# Side-chain substitutions in a minibinder against a class II aldolase/adducin family protein

The target is a class II aldolase/adducin family protein from Pseudomonadota.

Target sequence: TALSVVTAPENTVRQRVSAEEWEVRVKLAAASRLAALFRWTDHIYTHFSARVPGPDEHFLINAFGLLFDEITASNLVKVDVDGTIIDDPLGLGINQAGYVIHSAIHRARHDLKAVLH

Starting binder: QSVSEAELAAMAAAFRRYLREGPTDDDKREMRARLRRLSPDARQRVFTVLWEVLEEEGPYPRQ

The predicted pose of the binder on its target:
Amino acid sequence: TALSVVTAPENTVRQRVSAEEWEVRVKLAAASRLAALFRWTDHIYTHFSARVPGPDEHFLINAFGLLFDEITASNLVKVDVDGTIIDDPLGLGINQAGYVIHSAIHRARHDLKAVLH
Amino acid sequence: QSVSEAELAAMAAAFRRYLREGPTDDDKREMRARLRRLSPDARQRVFTVLWEVLEEEGPYPRQ
């Protein structure tokens, strides 16, 4: 798969999110690339999520249908704890069924900043 | 298969090197074999270690 063909719109997500959120986006994208290199998970039903710093219970998760080597800091979807979409740069949505377990983990374990399931 | 604290520490060191220098083909082959044998819970523990390494190293220029 070609990483370069799956990008956010020309208006940069970096410009509209906090510096702290952007750092999490970069880390999650880096983790996704290593996961792809190591074949940690090669299946579109496996998901990463990471907690967004700040007072809101917001989380970043891979967009529906993207492979781990297609994920970038800009194309992650931001959701609330219930899976309601807050910001979806490519408009792809999330796998709501896949997010259920991430939601439960994030509710139970505030010390886990990032989850792979 | 489970993963020990000693193995997690070795993986943290490996992740720091991979982020700095990139993994070699041997590194990829070895890590792929190891992860394939781990239980889902052990894979999450390894992922948490990777996340901790990413937090200590700060933003990366190419990511």

All structures and effects on binding described here are computer predictions, not laboratory measurements.

## Phe47→Leu

Phe47, in the binder's third helix, rests against the target's Ala31, Trp40, Ala114, Val115 and Leu116. Would you expect Phe47→Leu to loosen the binder's hold?

No, the predicted hold tightens, and this becomes the best design so far. Leu47 gives up target Ala31 and Trp40, keeps the other three and reaches Phe48. Binder Arg43 also gains a hydrogen bond to the backbone of target Trp40. The smaller hydrophobic side chain probably lets the helix settle more snugly.

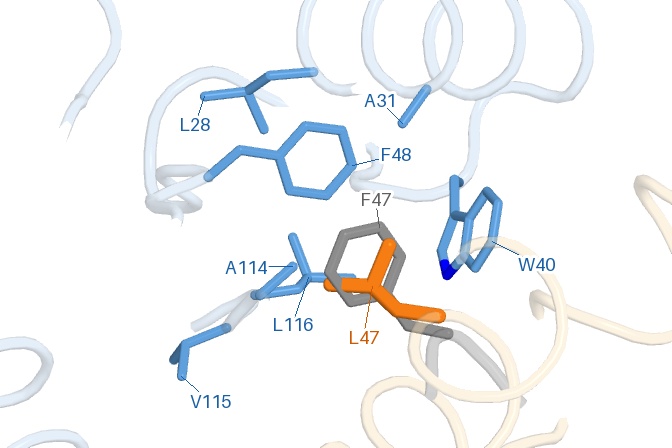
Phe47→Leu near target Trp40, Phe48 and Ala114 to Leu116, with the old side chain gray, the new one orange and target residues blue. Dashes in these pictures mark polar contacts in a single prediction; the discussion ignores those that don't recur across predictions.

## Tyr18→Ile, Arg32→Tyr, Leu50→Arg and Trp51→Asp

Binder Tyr18 and Arg32 contact target Phe38, with Arg32 also hydrogen-bonding to the target's Leu37 backbone. Binder Leu50 meets target Ala31, Leu34 and Trp40, while Trp51 covers a patch including target Val24, Leu28 and Ala50. With only these four substitutions, would binding stay the same?

No, predicted binding falls sharply, and no reliable arrangement of the complex emerges. Placing two charges against largely hydrophobic surfaces is a likely cause, though the effects cannot be separated.

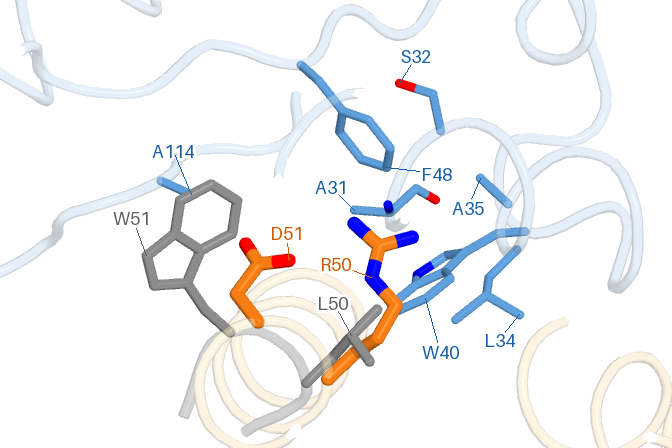
Leu50→Arg and Trp51→Asp, overlaid on the earlier design's pose, near target Ala31, Leu34, Trp40 and Phe48.

## Leu19→Thr, Arg43→Glu, Leu50→Glu and Gln63→Ser

In the binder, Leu19 grazes target Leu34, Arg43 and Leu50 both lie against target Trp40, and Gln63 has no lasting partner. Would you expect these substitutions to destabilise the complex?

Yes, it is predicted to be much less stable, and the binder's position becomes uncertain. As with arginine, glutamate at position 50 may be costly because a charge must shed water to enter a nonpolar site.

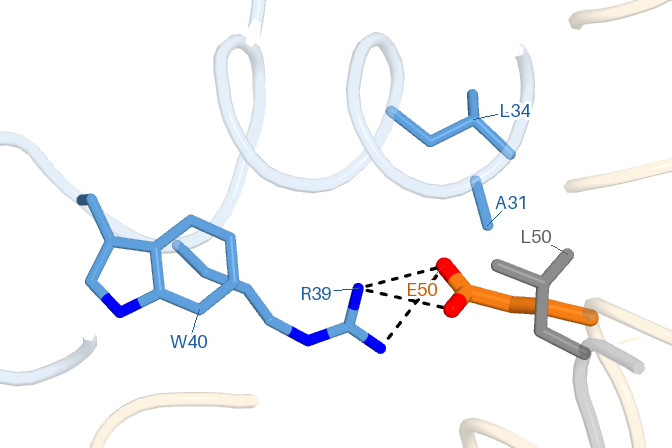
Leu50→Glu with target Ala31, Leu34, Arg39 and Trp40.

## Phe15→Leu, Glu21→Asp, Arg43→Phe and Pro59→Ser

Binder Phe15 and Arg43 both touch target Trp40. Binder Glu21 makes no steady contact, and Pro59 only brushes target Glu23. True or false: this design and the best design so far bind about equally?

False; it is predicted to bind far worse, with no dependable placement. Phenylalanine cannot supply arginine's side-chain hydrogen bonds, and leucine offers less surface than Phe15, so the grip around target Trp40 may suffer twice.

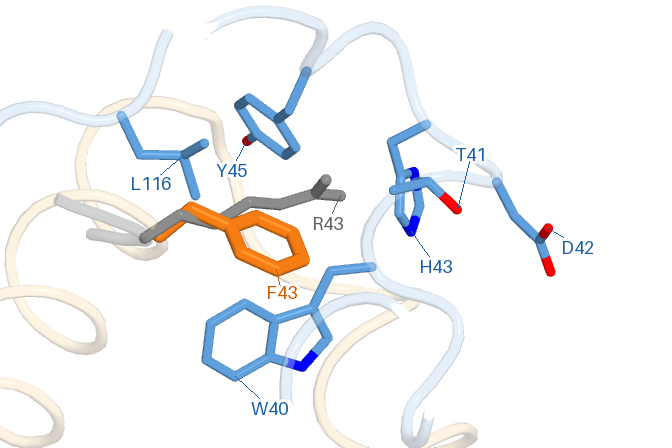
Arg43→Phe with target Trp40, Thr41, Asp42 and His43.

## Leu54→Phe, Glu55→Asp, Pro59→Ala and Arg62→Leu

In the binder's third helix, Leu54 leans on target Lys27, and Glu55 forms salt bridges with target Lys27 and Lys113. In the tail, Pro59 skims target Glu23 and Arg62 has no steady partner. Do these substitutions improve complementarity?

Yes, predicted binding improves, and all four are carried forward. Phe54 spans target Lys27, Ala30 and Ala31, while Asp55 keeps both salt bridges. Ala59 lightly touches target Val26, Lys27 and Ala30, and Leu62 reaches target Leu34. Together they probably bury more of this target helix while preserving the charge pairing.

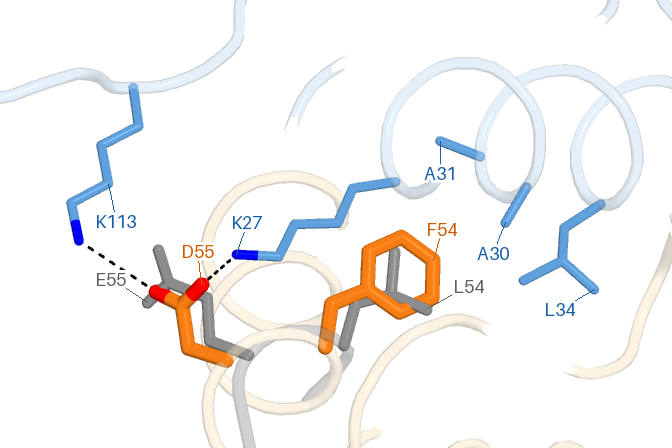
Leu54→Phe and Glu55→Asp with target Lys27, Ala30, Ala31 and Lys113.

## Phe15→Asn, Gln44→Leu, Leu47→Ile and Leu62→Ala

Binder Gln44 hydrogen-bonds to the backbone of target Ala114 and Leu116, a strand that binder Leu47 also contacts. Binder Phe15 meets target Trp40, and Leu62 meets target Leu34. Would switching to this design improve our hit?

No, it is a large predicted setback, leaving the binding mode unresolved. Leucine's side chain cannot make glutamine's hydrogen bonds, which may matter, but three hydrophobic contacts are altered too.

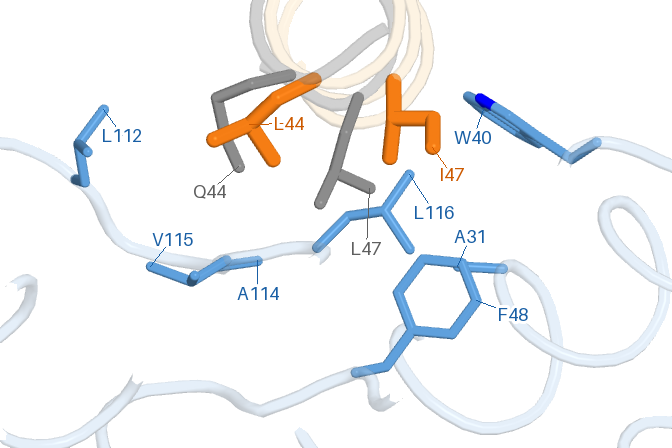
Leu47→Ile and Gln44→Leu, overlaid on the earlier design's pose, near target Phe48, Ala114, Val115 and Leu116.

## Leu35→Phe

Leu35, in the binder's second helix, sits against target Phe38 and Trp40. Would you expect Leu35→Phe to loosen the hold?

Yes, the predicted hold loosens greatly. Phe35 keeps target Trp40 and reaches Leu116 but leaves Phe38. Binder Met31 gains contact with target Trp40, while binder Arg43 loses both its packing and its hydrogen bond there. The larger ring appears to crowd out a useful neighbour.

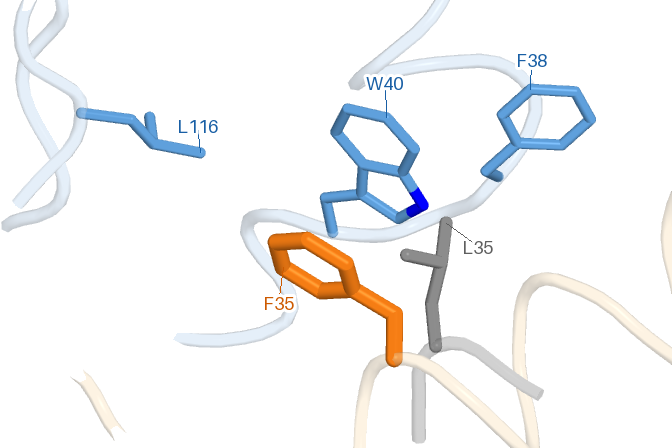
Leu35→Phe with target Phe38, Trp40 and Leu116.

## Asp27→Asn, Trp51→Val and Gln63→Leu

Binder Asp27 just reaches target Phe38, and Gln63 has no regular contact. Binder Trp51 lies against target Val24, Lys27, Leu28, Ala50, Lys113 and Ala114. If these were the only differences from the best design so far, would binding be unchanged?

No, predicted binding drops steeply, and the binder cannot be placed with confidence. Losing Trp51 is the likeliest cause: valine is hydrophobic but, like the aspartate tried earlier, too small to cover this patch.

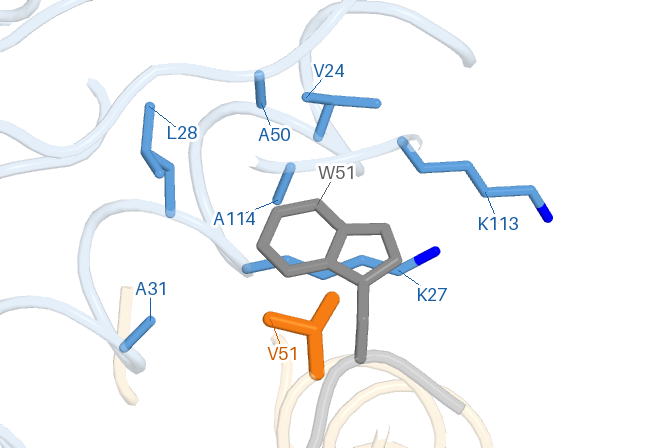
Trp51→Val, overlaid on the earlier design's pose, near target Val24, Lys27, Leu28, Ala50 and Ala114.

## Arg32→Met, Phe54→Val and Ala59→Met

Binder Arg32 hydrogen-bonds to the target's Leu37 backbone and lies along Phe38 and the like-charged Arg39. Binder Phe54 covers target Lys27, Ala30 and Ala31, with Ala59 in light contact nearby. Would you expect these substitutions to destabilise the complex?

Yes, modelled stability falls a long way, and the docking is uncertain. Methionine removes a possible charge repulsion but also arginine's hydrogen-bonding group, and valine offers less cover at position 54. Either loss could contribute.

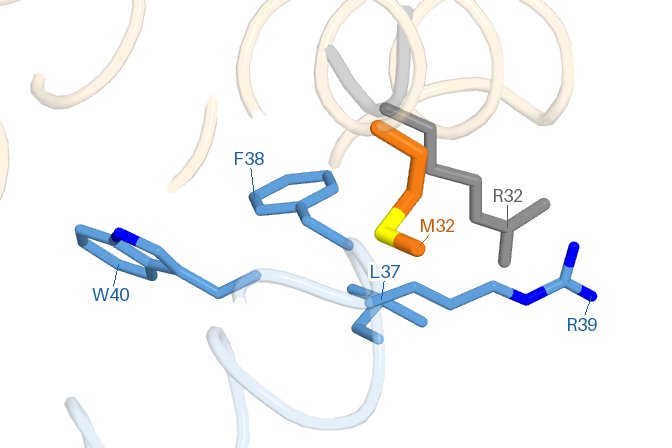
Arg32→Met, overlaid on the earlier design's pose, near target Leu37, Phe38, Arg39 and Trp40.

## Phe15→Ile, Arg32→Ile and Asp55→Tyr

Binder Phe15 touches target Trp40, Arg32 bonds to the target's Leu37 backbone, and Asp55 pairs with target Lys27 and Lys113. True or false: this design binds about as well as the best design so far?

False; expected binding is much weaker, with no trustworthy model of the complex. Isoleucine cannot replace arginine's hydrogen bonding, nor tyrosine the salt bridges, so polar anchors are plausibly lost at both ends of the interface.

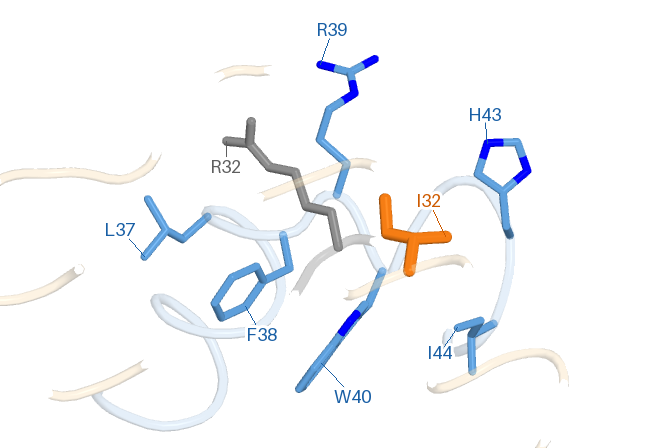
Arg32→Ile with target Leu37, Phe38, Arg39 and Trp40.

## Phe15→Met, Met31→Leu and Asp55→Asn

Binder Phe15 and Met31 contact target Trp40 and Phe38 respectively, while Asp55 bridges the two target lysines. Do these substitutions improve the fit?

No, computed binding worsens greatly, and the binder finds no well-defined position. Asparagine has aspartate's shape without its charge, suggesting that the charge matters. However, both designs that neutralise position 55 also replace Phe15, so that inference is tentative.

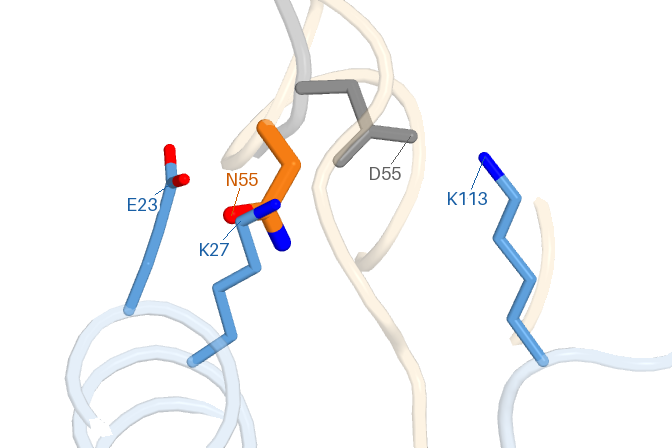
Asp55→Asn, overlaid on the earlier design's pose, near target Glu23, Lys27 and Lys113.

## Tyr18→Ile, Pro23→Ile and Tyr60→Glu

Tyr18, in the binder's first helix, and Pro23, in the following loop, both rest on target Phe38. Binder Tyr60 has no steady partner. Would adopting this design improve our hit?

Yes, it is a predicted improvement and becomes the best design so far. Ile23 contacts target Leu37 and Phe38, both of which binder Lys28 releases, and Ile18 only grazes Phe38. Glu60 brushes target Val26, against which binder Ala59 now settles. Ile23 may cover the nonpolar pair better, though no single substitution can be credited.

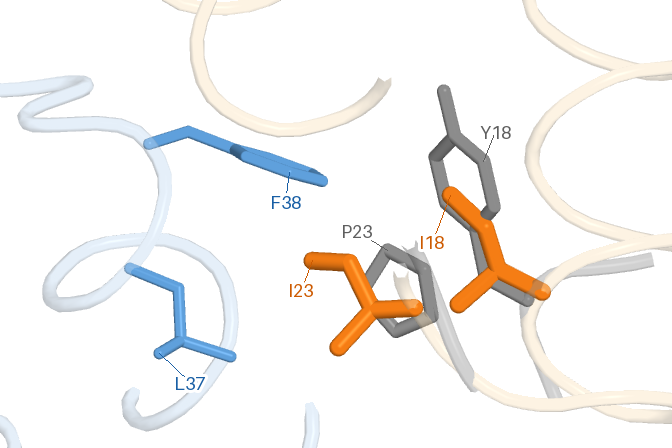
Pro23→Ile and Tyr18→Ile with target Leu37 and Phe38.

## Gln44→Arg

Binder Gln44 hydrogen-bonds to the target's backbone at Ala114 and Leu116. Would you expect Gln44→Arg to loosen the hold?

Yes, the predicted hold weakens drastically, leaving no reliable placement. Glutamine's amide both donates and accepts hydrogen bonds, which suits an exposed strand edge. The longer arginine side chain only donates, and the leucine tried earlier does neither, so the amide is probably what this site needs.

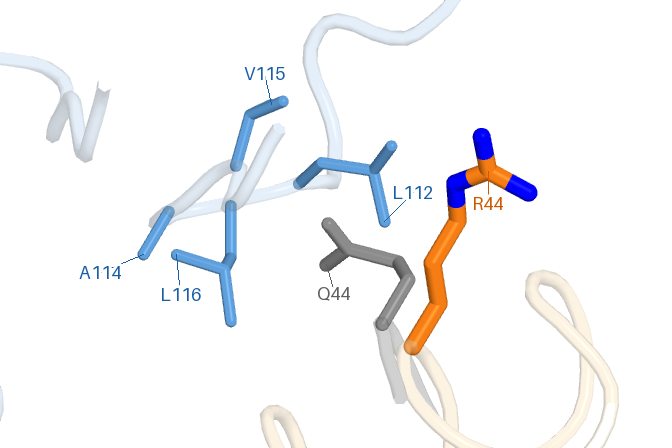
Gln44→Arg with target Leu112, Ala114, Val115 and Leu116.

## Asp27→Leu, Leu35→Ala, Arg43→Tyr and Val46→Leu

Binder Leu35, Arg43 and Val46 surround target Trp40, with Arg43 bonded to its backbone. Leu35 also meets target Phe38, which binder Asp27 skims. With just these changes, would binding remain the same?

No, it is predicted to decrease greatly. Leu27 has no steady contact, and Ala35 hardly reaches either target ring. Tyr43 meets target Trp40 and His43 without the hydrogen bond. Leu46 keeps target Trp40, but binder Leu50 loses it. A looser enclosure of that tryptophan probably outweighs binder Ile18's firmer contact with target Phe38.

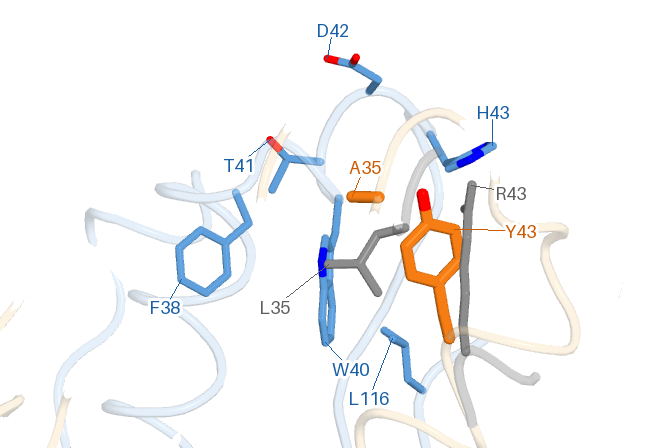
Arg43→Tyr and Leu35→Ala with target Phe38, Trp40 and His43.

## Ile23→Ser, Arg43→Val and Glu60→Leu

Binder Ile23 covers target Leu37 and Phe38, Arg43 holds target Trp40, and Glu60 lightly touches target Val26. Would you expect these substitutions to destabilise the complex?

Yes, the modelled complex is far less stable. Ser23 only brushes target Leu37, and Val43 meets target Tyr45 instead of Trp40, which binder Leu50 also loses. Leu60 takes over target Val26 and Lys27 from binder Ala59. Small gains elsewhere apparently cannot repay the weakened grip on target Phe38 and Trp40.

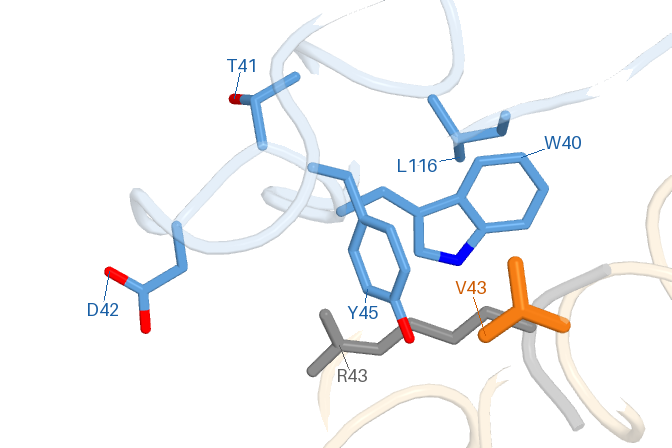
Arg43→Val with target Trp40, Asp42 and Tyr45.

## Asp27→Glu, Arg43→Lys and Glu60→Asp

Binder Asp27 and Glu60 graze target Phe38 and Val26 respectively, while Arg43 lies against target Trp40 and bonds to its backbone. True or false: this design and the best design so far bind about equally?

False; it is predicted to bind worse. Lys43 keeps both interactions, perhaps explaining why the loss is smaller than in the other designs that replace Arg43. Glu27 has no steady partner, and Asp60 meets target Val26. Binder Ile23 and Ala59 lose contacts while Lys28 and Phe54 gain others, so the contacts do not clearly explain the decline.

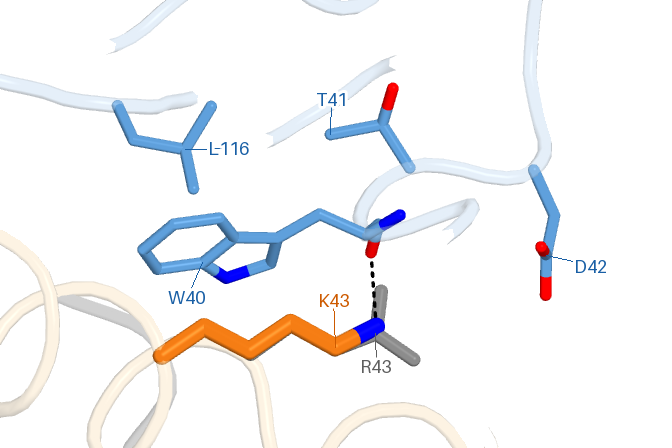
Arg43→Lys with target Trp40, Thr41, Asp42 and Leu116.

## What this target wants from a binder

The best design overall carries Tyr18→Ile, Pro23→Ile, Phe47→Leu, Leu54→Phe, Glu55→Asp, Pro59→Ala, Tyr60→Glu and Arg62→Leu. It has a confidently modelled interface and is predicted to bind far better than the starting binder.

Final binder: QSVSEAELAAMAAAFRRILREGITDDDKREMRARLRRLSPDARQRVLTVLWEVFDEEGAEPLQ

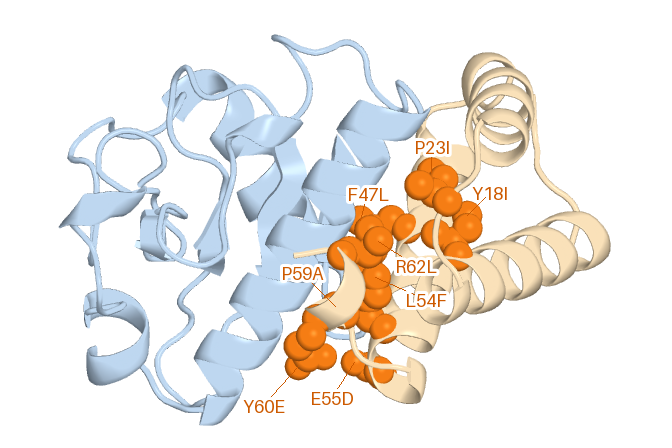
The whole final complex, with the target pale blue, the binder pale orange and side chains that differ from the start as orange spheres.

The predictions favor a hydrophobic core of well-matched sizes. Binder Leu47 fits against the target's strands, the broad Trp51 covers the patch around target Leu28, and Leu50, Phe54 and Leu62 line the target helix from Lys27 to Leu34. Binder Ile23, Met31, Leu35 and Val46 enclose the target's stretch from Leu37 to Trp40.

Around that core, they favor specific polar anchors: binder Gln44 for the backbone of target Ala114 and Leu116, Arg32 and Arg43 for the backbone of target Leu37 and Trp40, and an acid at position 55 for target Lys27 and Lys113.

The clearest things to avoid, each tested alone, are phenylalanine at binder positions 35 and 47 and arginine at 44. Designs with several substitutions also argue, less directly, against putting a charge at 50, shrinking Trp51, replacing Phe15 or removing the polar anchors.